# Editing a nanobody against a bacterial DUF2695 domain-containing protein

Target, a bacterial DUF2695 domain-containing protein: MPSKEEKKRRQTIRKAIVKKQRAQELAQVPISGSDLKDLFAFVDKKLESAGCDHTMRHTLAFLEQRNLAKERIIAWLAEHDGYCDCEVIANVEEHWIEITGDQNA

Starting nanobody binder, numbered sequentially along the chain: EVQLVESGGGLVQAGGSLRLSCVASGIGAHVYFMAWYRQPPGNERDWVATIILDRIKYADSVKGRFTVSRDNAKNTLYLQMNSLEPEDTATYYCWDILKRIWGQGTLVTVSS

All structures, and every judgement of whether an edit strengthened, weakened or preserved binding, were computed rather than measured.

## Variant 1

Binder threonine 50 in CDR2 was changed to tyrosine, and arginine 100 in CDR3 to glutamate. Thr50 had rested against target Tyr83, while Arg100 had touched target Leu60 and formed a salt bridge with Glu64.

Predicted binding was stronger, and the variant became the parent sequence. Tyr50 kept the Tyr83 contact and added a hydrogen bond to the backbone of target His54. Glu100 still touched Leu60 but lost the salt bridge. Tyrosine's longer reach may have outweighed that loss, although the edits were not tested separately.

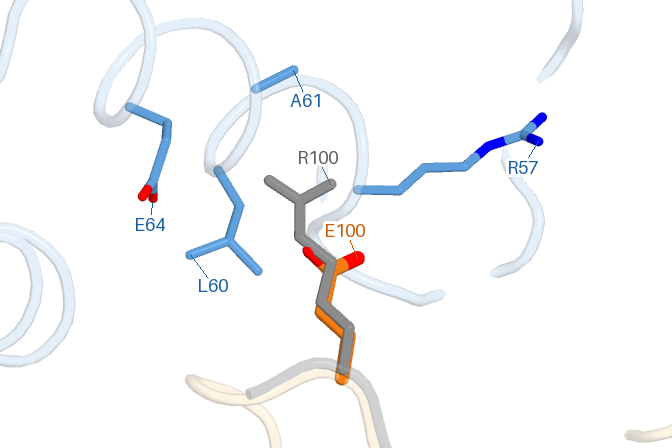
Arginine 100 (old side chain, gray) to glutamate (new, orange), with target Arg57, Leu60, Ala61 and Glu64 in blue. In every panel, a dashed line is a polar contact in that particular model; the text counts only contacts that most of the models share.

## Variant 2

In the binder's CDR1, histidine 30 was changed to asparagine and tyrosine 32 to aspartate. His30 had only grazed target Glu71, and Tyr32 had made no lasting contact.

The variant came out ahead in the prediction, and both edits were carried forward. Neither new residue consistently touched the target, so the contacts did not explain the gain.

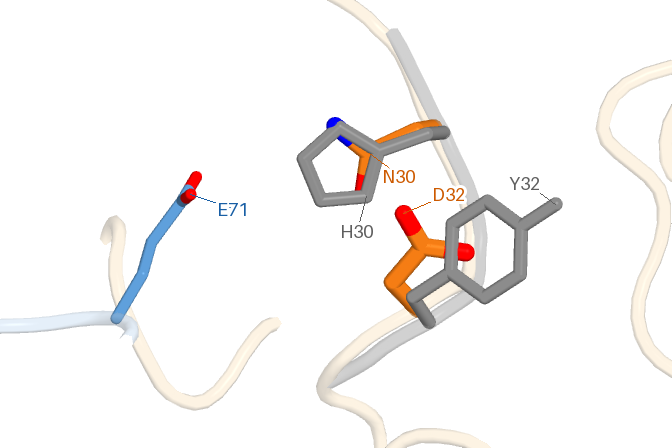
Histidine 30 to asparagine and tyrosine 32 to aspartate, with target Glu71.

## Variant 3

The binder edits were arginine 55 to tryptophan in CDR2 and leucine 98 to phenylalanine in CDR3. Arg55 had lain against target Glu79, and Leu98 against Glu71 and Ile74, all helical residues.

A large predicted loss left the parent sequence unchanged. No reliable binding arrangement emerged. One or both aromatic rings may have fitted poorly against this helical surface.

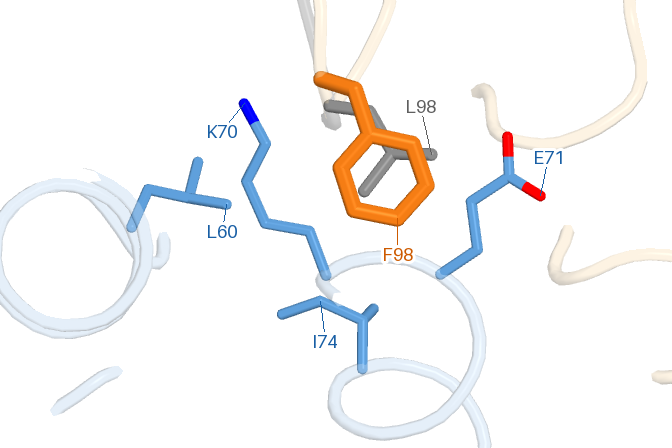
Leucine 98 to phenylalanine, with target Leu60, Lys70, Glu71 and Ile74.

## Variant 4

In CDR2, binder arginine 55 was changed to aspartate and lysine 57 to isoleucine. Arg55 had touched target Glu79, while Lys57 had formed salt bridges with Asp81 and Glu87 and leaned on Tyr83.

Predicted binding was much weaker, and the edits were dropped. The nanobody docked differently, with Asp55 forming a salt bridge to target Lys20 and Ile57 brushing Ile13. Removing positive charges and adding a negative one probably made CDR2 a poor match for the original acidic patch.

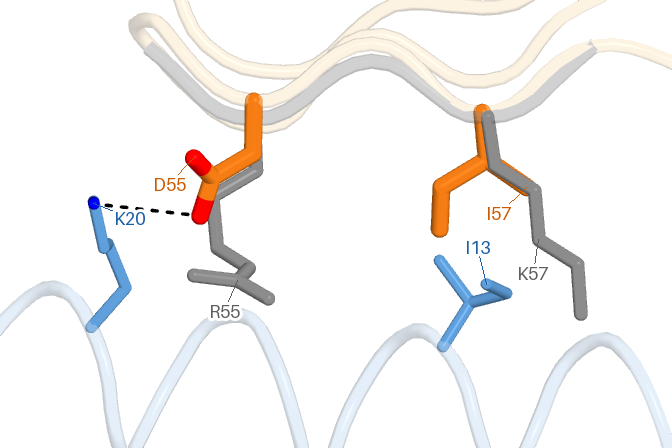
Arginine 55 to aspartate and lysine 57 to isoleucine, with target Ile13 and Lys20 and the old binder superimposed on the new pose.

## Variant 5

Binder phenylalanine 33 in CDR1 was changed to proline, and tyrosine 50 to arginine. Phe33 had covered target Glu71, Ile74 and Ala75, and Tyr50 had spanned target loop residues His54 and Tyr83.

This variant fell far behind in the prediction and was discarded. It could not be placed on the target with confidence, plausibly because neither compact proline nor flexible, charged arginine could replace an aromatic face.

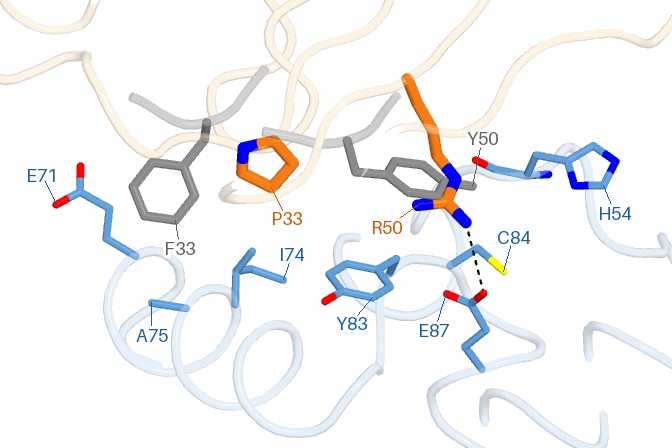
Phenylalanine 33 to proline and tyrosine 50 to arginine, with target His54, Glu71, Ile74 and Tyr83.

## Variant 6

Binder phenylalanine 33 was changed to tyrosine, and tryptophan 95 in CDR3 to asparagine. Phe33 had covered target Glu71, Ile74 and Ala75, whereas Trp95 had scarcely reached Thr55.

The modelled interface improved, making this the new parent sequence. Tyr33 retained the ring's contacts and added a hydrogen bond to the Glu71 backbone. Asn95 had no stable partner on the target, but binder framework residue Trp102 now met Thr55. The added hydroxyl, the Trp102 contact or both may have contributed.

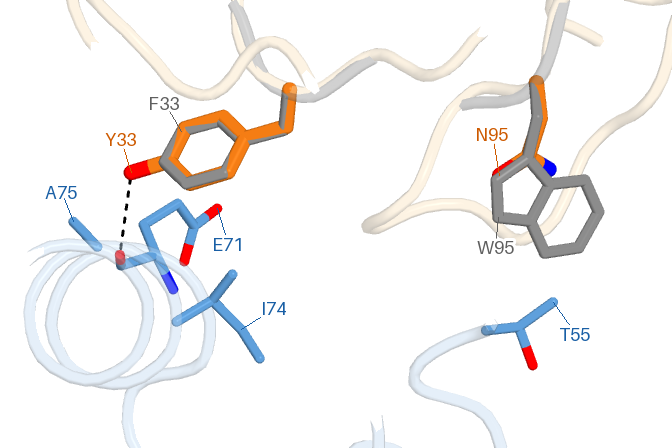
Phenylalanine 33 to tyrosine and tryptophan 95 to asparagine, with target Thr55, Glu71, Ile74 and Ala75.

## Variant 7

The binder edits were tyrosine 33 to arginine and tyrosine 50 to glutamate. These tyrosines had hydrogen bonded to the target backbone at Glu71 and His54, respectively.

Predicted binding weakened sharply, so the parent sequence stood. The model found no convincing complex. Although arginine could in principle pair with target Glu71, charged chains apparently did not substitute for the rings, and Glu50 may have been repelled by target Glu87.

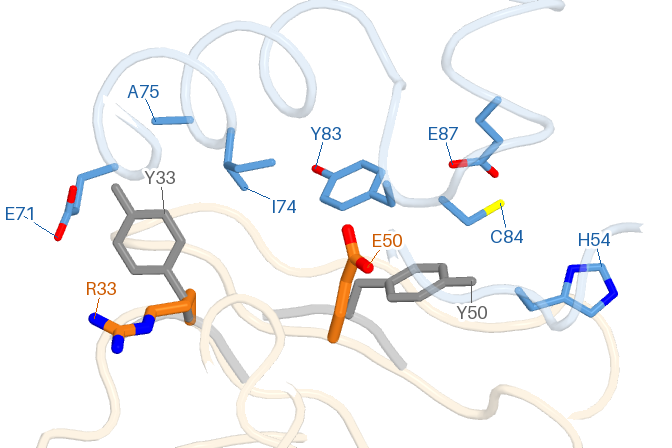
Tyrosine 33 to arginine and tyrosine 50 to glutamate, overlaid on the parent pose with target His54, Glu71, Tyr83 and Glu87.

## Variant 8

Binder tyrosine 33 was changed to glycine and tyrosine 50 to leucine. Besides bonding to the target backbone, Tyr33 had rested on Glu71, Ile74 and Ala75, and Tyr50 on Tyr83.

The predicted loss was large, and neither edit was kept. The nanobody's position became uncertain. Glycine has no side chain and leucine has no hydroxyl, so the pair likely sacrificed both contact surface and hydrogen bonding.

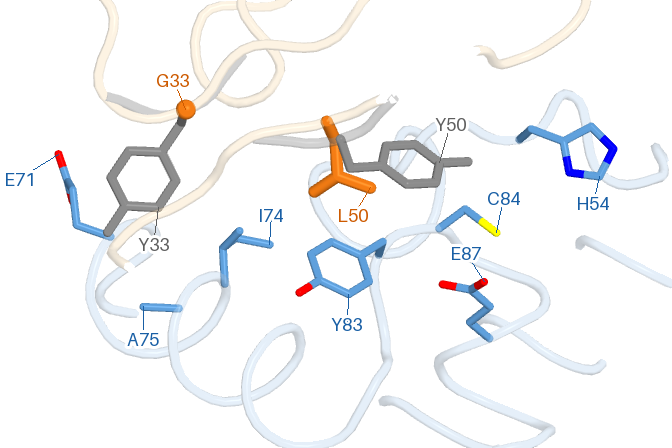
Tyrosine 33 to glycine and tyrosine 50 to leucine, overlaid on the parent pose with target His54, Glu71, Ile74 and Tyr83.

## Variant 9

Binder tyrosine 33 was changed to arginine, and isoleucine 52 in CDR2 also to arginine. Tyr33 had engaged target Glu71, Ile74 and Ala75, and Ile52 had nestled against Ala78 and Tyr83.

The prediction put this variant far behind the parent sequence, which was retained. No dependable placement was found. Despite the acidic residues nearby, these positions faced largely nonpolar surface, which probably suited arginine poorly.

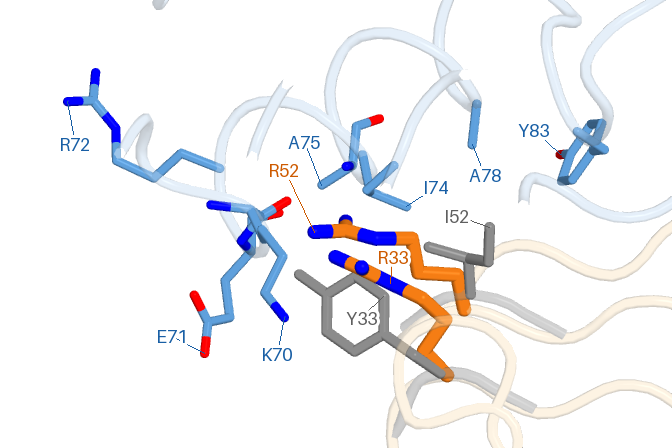
Tyrosine 33 and isoleucine 52 to arginine, overlaid on the parent pose with target Glu71, Ile74, Ala78 and Tyr83.

## Variant 10

Binder arginine 55 was changed to threonine and lysine 57 to leucine. Arg55 had contacted target Ala78 and Glu79, and Lys57 had paired with Asp81 and Glu87.

Predicted binding was far weaker, and the variant was set aside. It had no well-defined bound arrangement. Leucine cannot form lysine's salt bridges, and the result suggested that removing these positive charges was costly even without adding an acid.

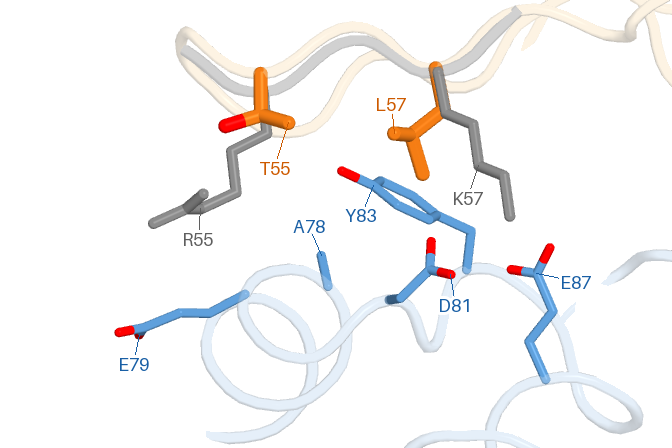
Arginine 55 to threonine and lysine 57 to leucine, overlaid on the parent pose with target Glu79, Asp81 and Glu87.

## Variant 11

The binder edits were tyrosine 50 to lysine and leucine 98 to aspartate. Tyr50 had linked target His54 and Tyr83, while Leu98 had sat against Lys70, Glu71 and Ile74.

A large predicted loss followed, and the edits were dropped. The complex was too uncertain to assign contacts. Losing the ring, or placing an acid beside nonpolar Ile74 and acidic Glu71, could have been responsible.

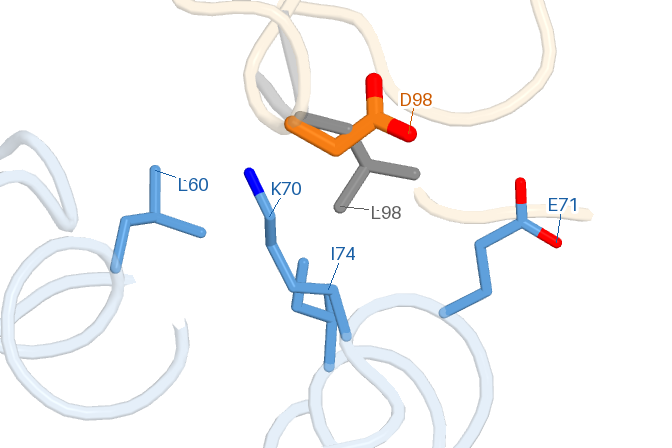
Leucine 98 to aspartate, with target Leu60, Lys70, Glu71 and Ile74.

## Variant 12

Binder isoleucine 56 in CDR2 was changed to tryptophan, and leucine 98 to arginine. Ile56 had skimmed target Tyr83, and Leu98 had contacted Lys70, Glu71 and Ile74.

The modelled interface deteriorated greatly, leaving the parent sequence in place. Trp56 remained peripheral. Arg98 made a backbone hydrogen bond to Lys70 and a salt bridge with Glu71, but no longer touched Ile74. Binder Tyr33 lost contact with target Ala75, and binder Lys57 its bridge to Asp81. These losses apparently outweighed both the new bonds and the removal of a close approach between binder Glu100 and the like-charged target Glu64.

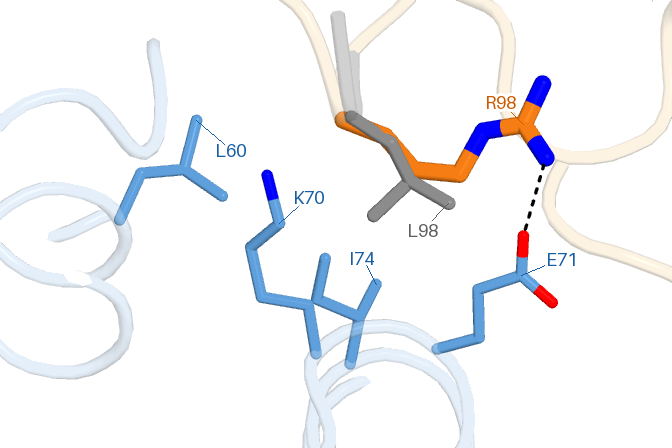
Leucine 98 to arginine, with target Leu60, Lys70, Glu71 and Ile74.

## Variant 13

Binder tyrosine 50 was changed to isoleucine and isoleucine 56 to valine. Both had touched target Tyr83, Ile56 only lightly, and Tyr50 had also bonded to the His54 backbone.

Predicted binding was weaker, and the variant was not kept. Ile50 preserved the Tyr83 contact without the hydrogen bond, while Val56 made no persistent contact. The missing bond was the likeliest cause, though an effect of Val56 could not be excluded.

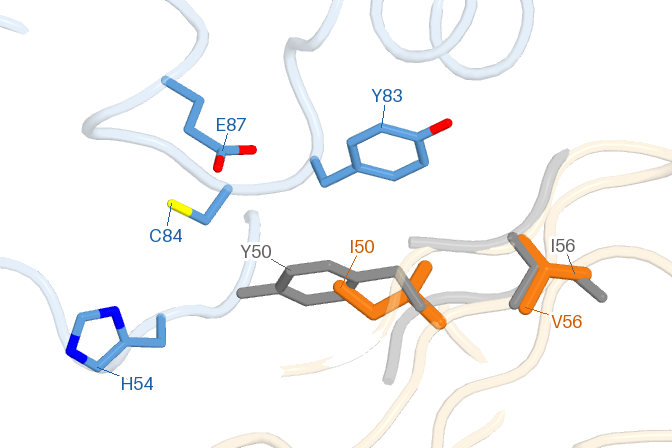
Tyrosine 50 to isoleucine and isoleucine 56 to valine, with target His54 and Tyr83.

## Variant 14

In the binder's CDR3, isoleucine 97 was changed to phenylalanine and leucine 98 to glutamate. Ile97 had rested on target Met56, and Leu98 on Lys70, Glu71 and Ile74.

The variant came out far behind in the prediction and was discarded. No trustworthy complex resulted. Glutamate may have been unfavorable beside Glu71 and Ile74, and the larger Phe97 may have crowded Met56.

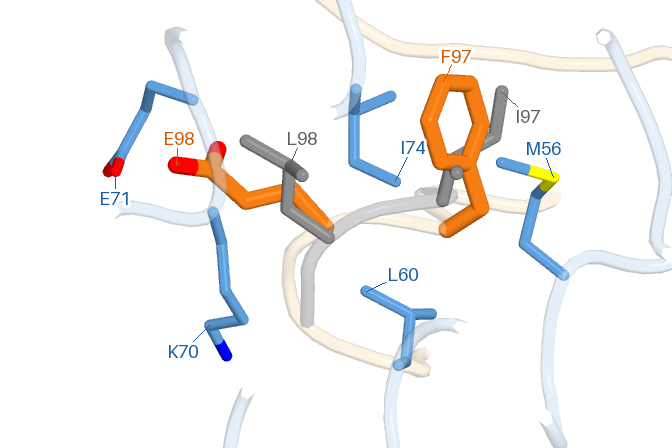
Isoleucine 97 to phenylalanine and leucine 98 to glutamate, overlaid on the parent pose with target Met56, Glu71 and Ile74.

## Variant 15

Binder tyrosine 50 was changed to phenylalanine and lysine 57 to isoleucine. Both had lain against target Tyr83, with Tyr50 also bonding to His54 and Lys57 to Asp81 and Glu87.

Predicted binding was much weaker, so the parent sequence remained. Both new residues still touched Tyr83, but the hydrogen bond and salt bridges were gone. Binder Ile52 took over the target Ala75 contact from Tyr33, and binder Trp47 lost His54. Nonpolar contact with Tyr83 seemed insufficient without the polar groups.

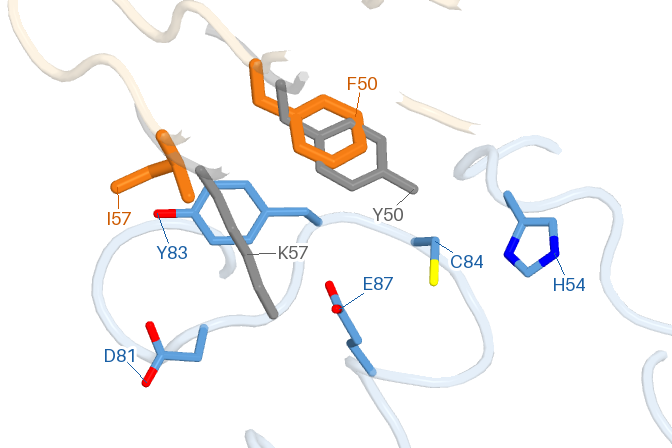
Tyrosine 50 to phenylalanine and lysine 57 to isoleucine, with target His54, Asp81, Tyr83 and Glu87.

## Variant 16

The binder edits were arginine 55 to alanine and leucine 98 to phenylalanine. Arg55 had touched target Ala78 and Glu79, and Leu98 had touched Lys70, Glu71 and Ile74.

The result was a large predicted loss, and both edits were dropped. Ala55 merely brushed target Tyr83. Phe98 kept leucine's contacts and added target Leu60, and binder Ile52 reached Ile74. However, binder Glu100 lost Leu60, and Tyr33 lost its Glu71 hydrogen bond and Ala75 contact. The ring may have displaced its neighbors, but its effect could not be separated from the removal of Arg55.

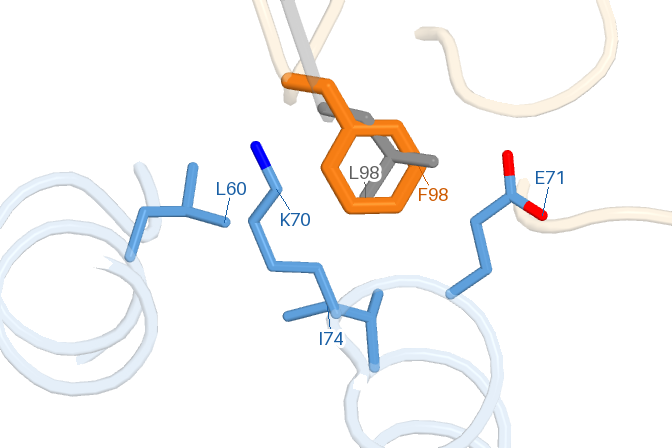
Leucine 98 to phenylalanine, with target Leu60, Lys70, Glu71 and Ile74.

## Variant 17

Binder arginine 55 was changed to histidine and lysine 57 to threonine. Arg55 had met target Ala78 and Glu79, and Lys57 had engaged Asp81, Tyr83 and Glu87.

The modelled interface deteriorated sharply, and the edits were not retained. The nanobody shifted, with His55 against Tyr83 and Thr57 just reaching target His54. Binder Trp47 and Tyr50 gained contact with target Thr55, and Tyr50 bonded to the Met56 backbone, but binder Tyr33 and Tyr37 lost their hydrogen bonds to the target. The basic pair had probably helped hold the original orientation.

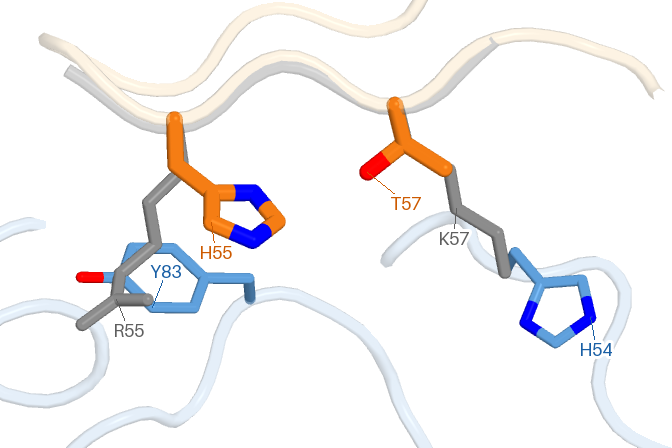
Arginine 55 to histidine and lysine 57 to threonine, with target His54 and Tyr83 and the old binder superimposed on the new pose.

## Final design and target preferences

Variant 6, which also carried the edits of variants 1 and 2, was best overall and came out far ahead of the starting design in the prediction, with a confidently modelled interface.

Final sequence: EVQLVESGGGLVQAGGSLRLSCVASGIGANVDYMAWYRQPPGNERDWVAYIILDRIKYADSVKGRFTVSRDNAKNTLYLQMNSLEPEDTATYYCNDILKEIWGQGTLVTVSS

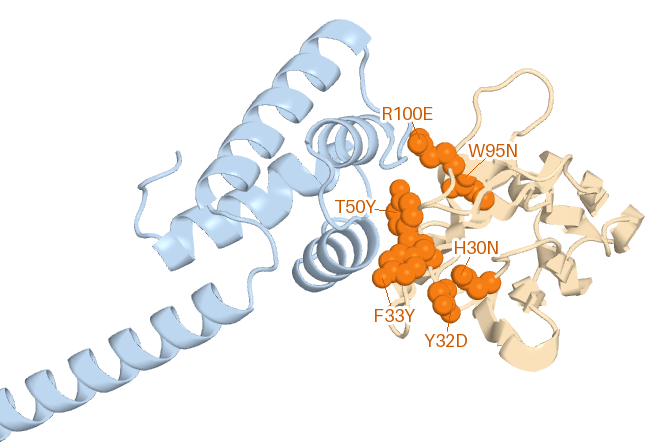
The final complex, with the target pale blue, the binder pale orange and side chains that differ from the start as orange spheres.

The predictions favored tyrosines at binder positions 33 and 50, each combining ring contacts with a hydrogen bond to the target backbone. They also favored long, basic side chains facing the target's acidic patch, with Lys57 bridging Asp81 and Glu87 and Arg55 lying along Ala78 and Glu79. The binder's aliphatic Ile52, Ile97 and Leu98 covered target Ala78, Met56 and Ile74, respectively, while framework Tyr37, Trp47 and Trp102 held the target loop at His54 and Thr55.

Because edits came in pairs, these individual preferences remained inferences. The predictions disfavored replacing the two tyrosines, removing the basic pair, introducing charge at positions 33, 50, 52 or 98, and enlarging Leu98 to an aromatic ring. They generally favored keeping the existing hydrogen bonds and nonpolar contacts over trading them for new ones.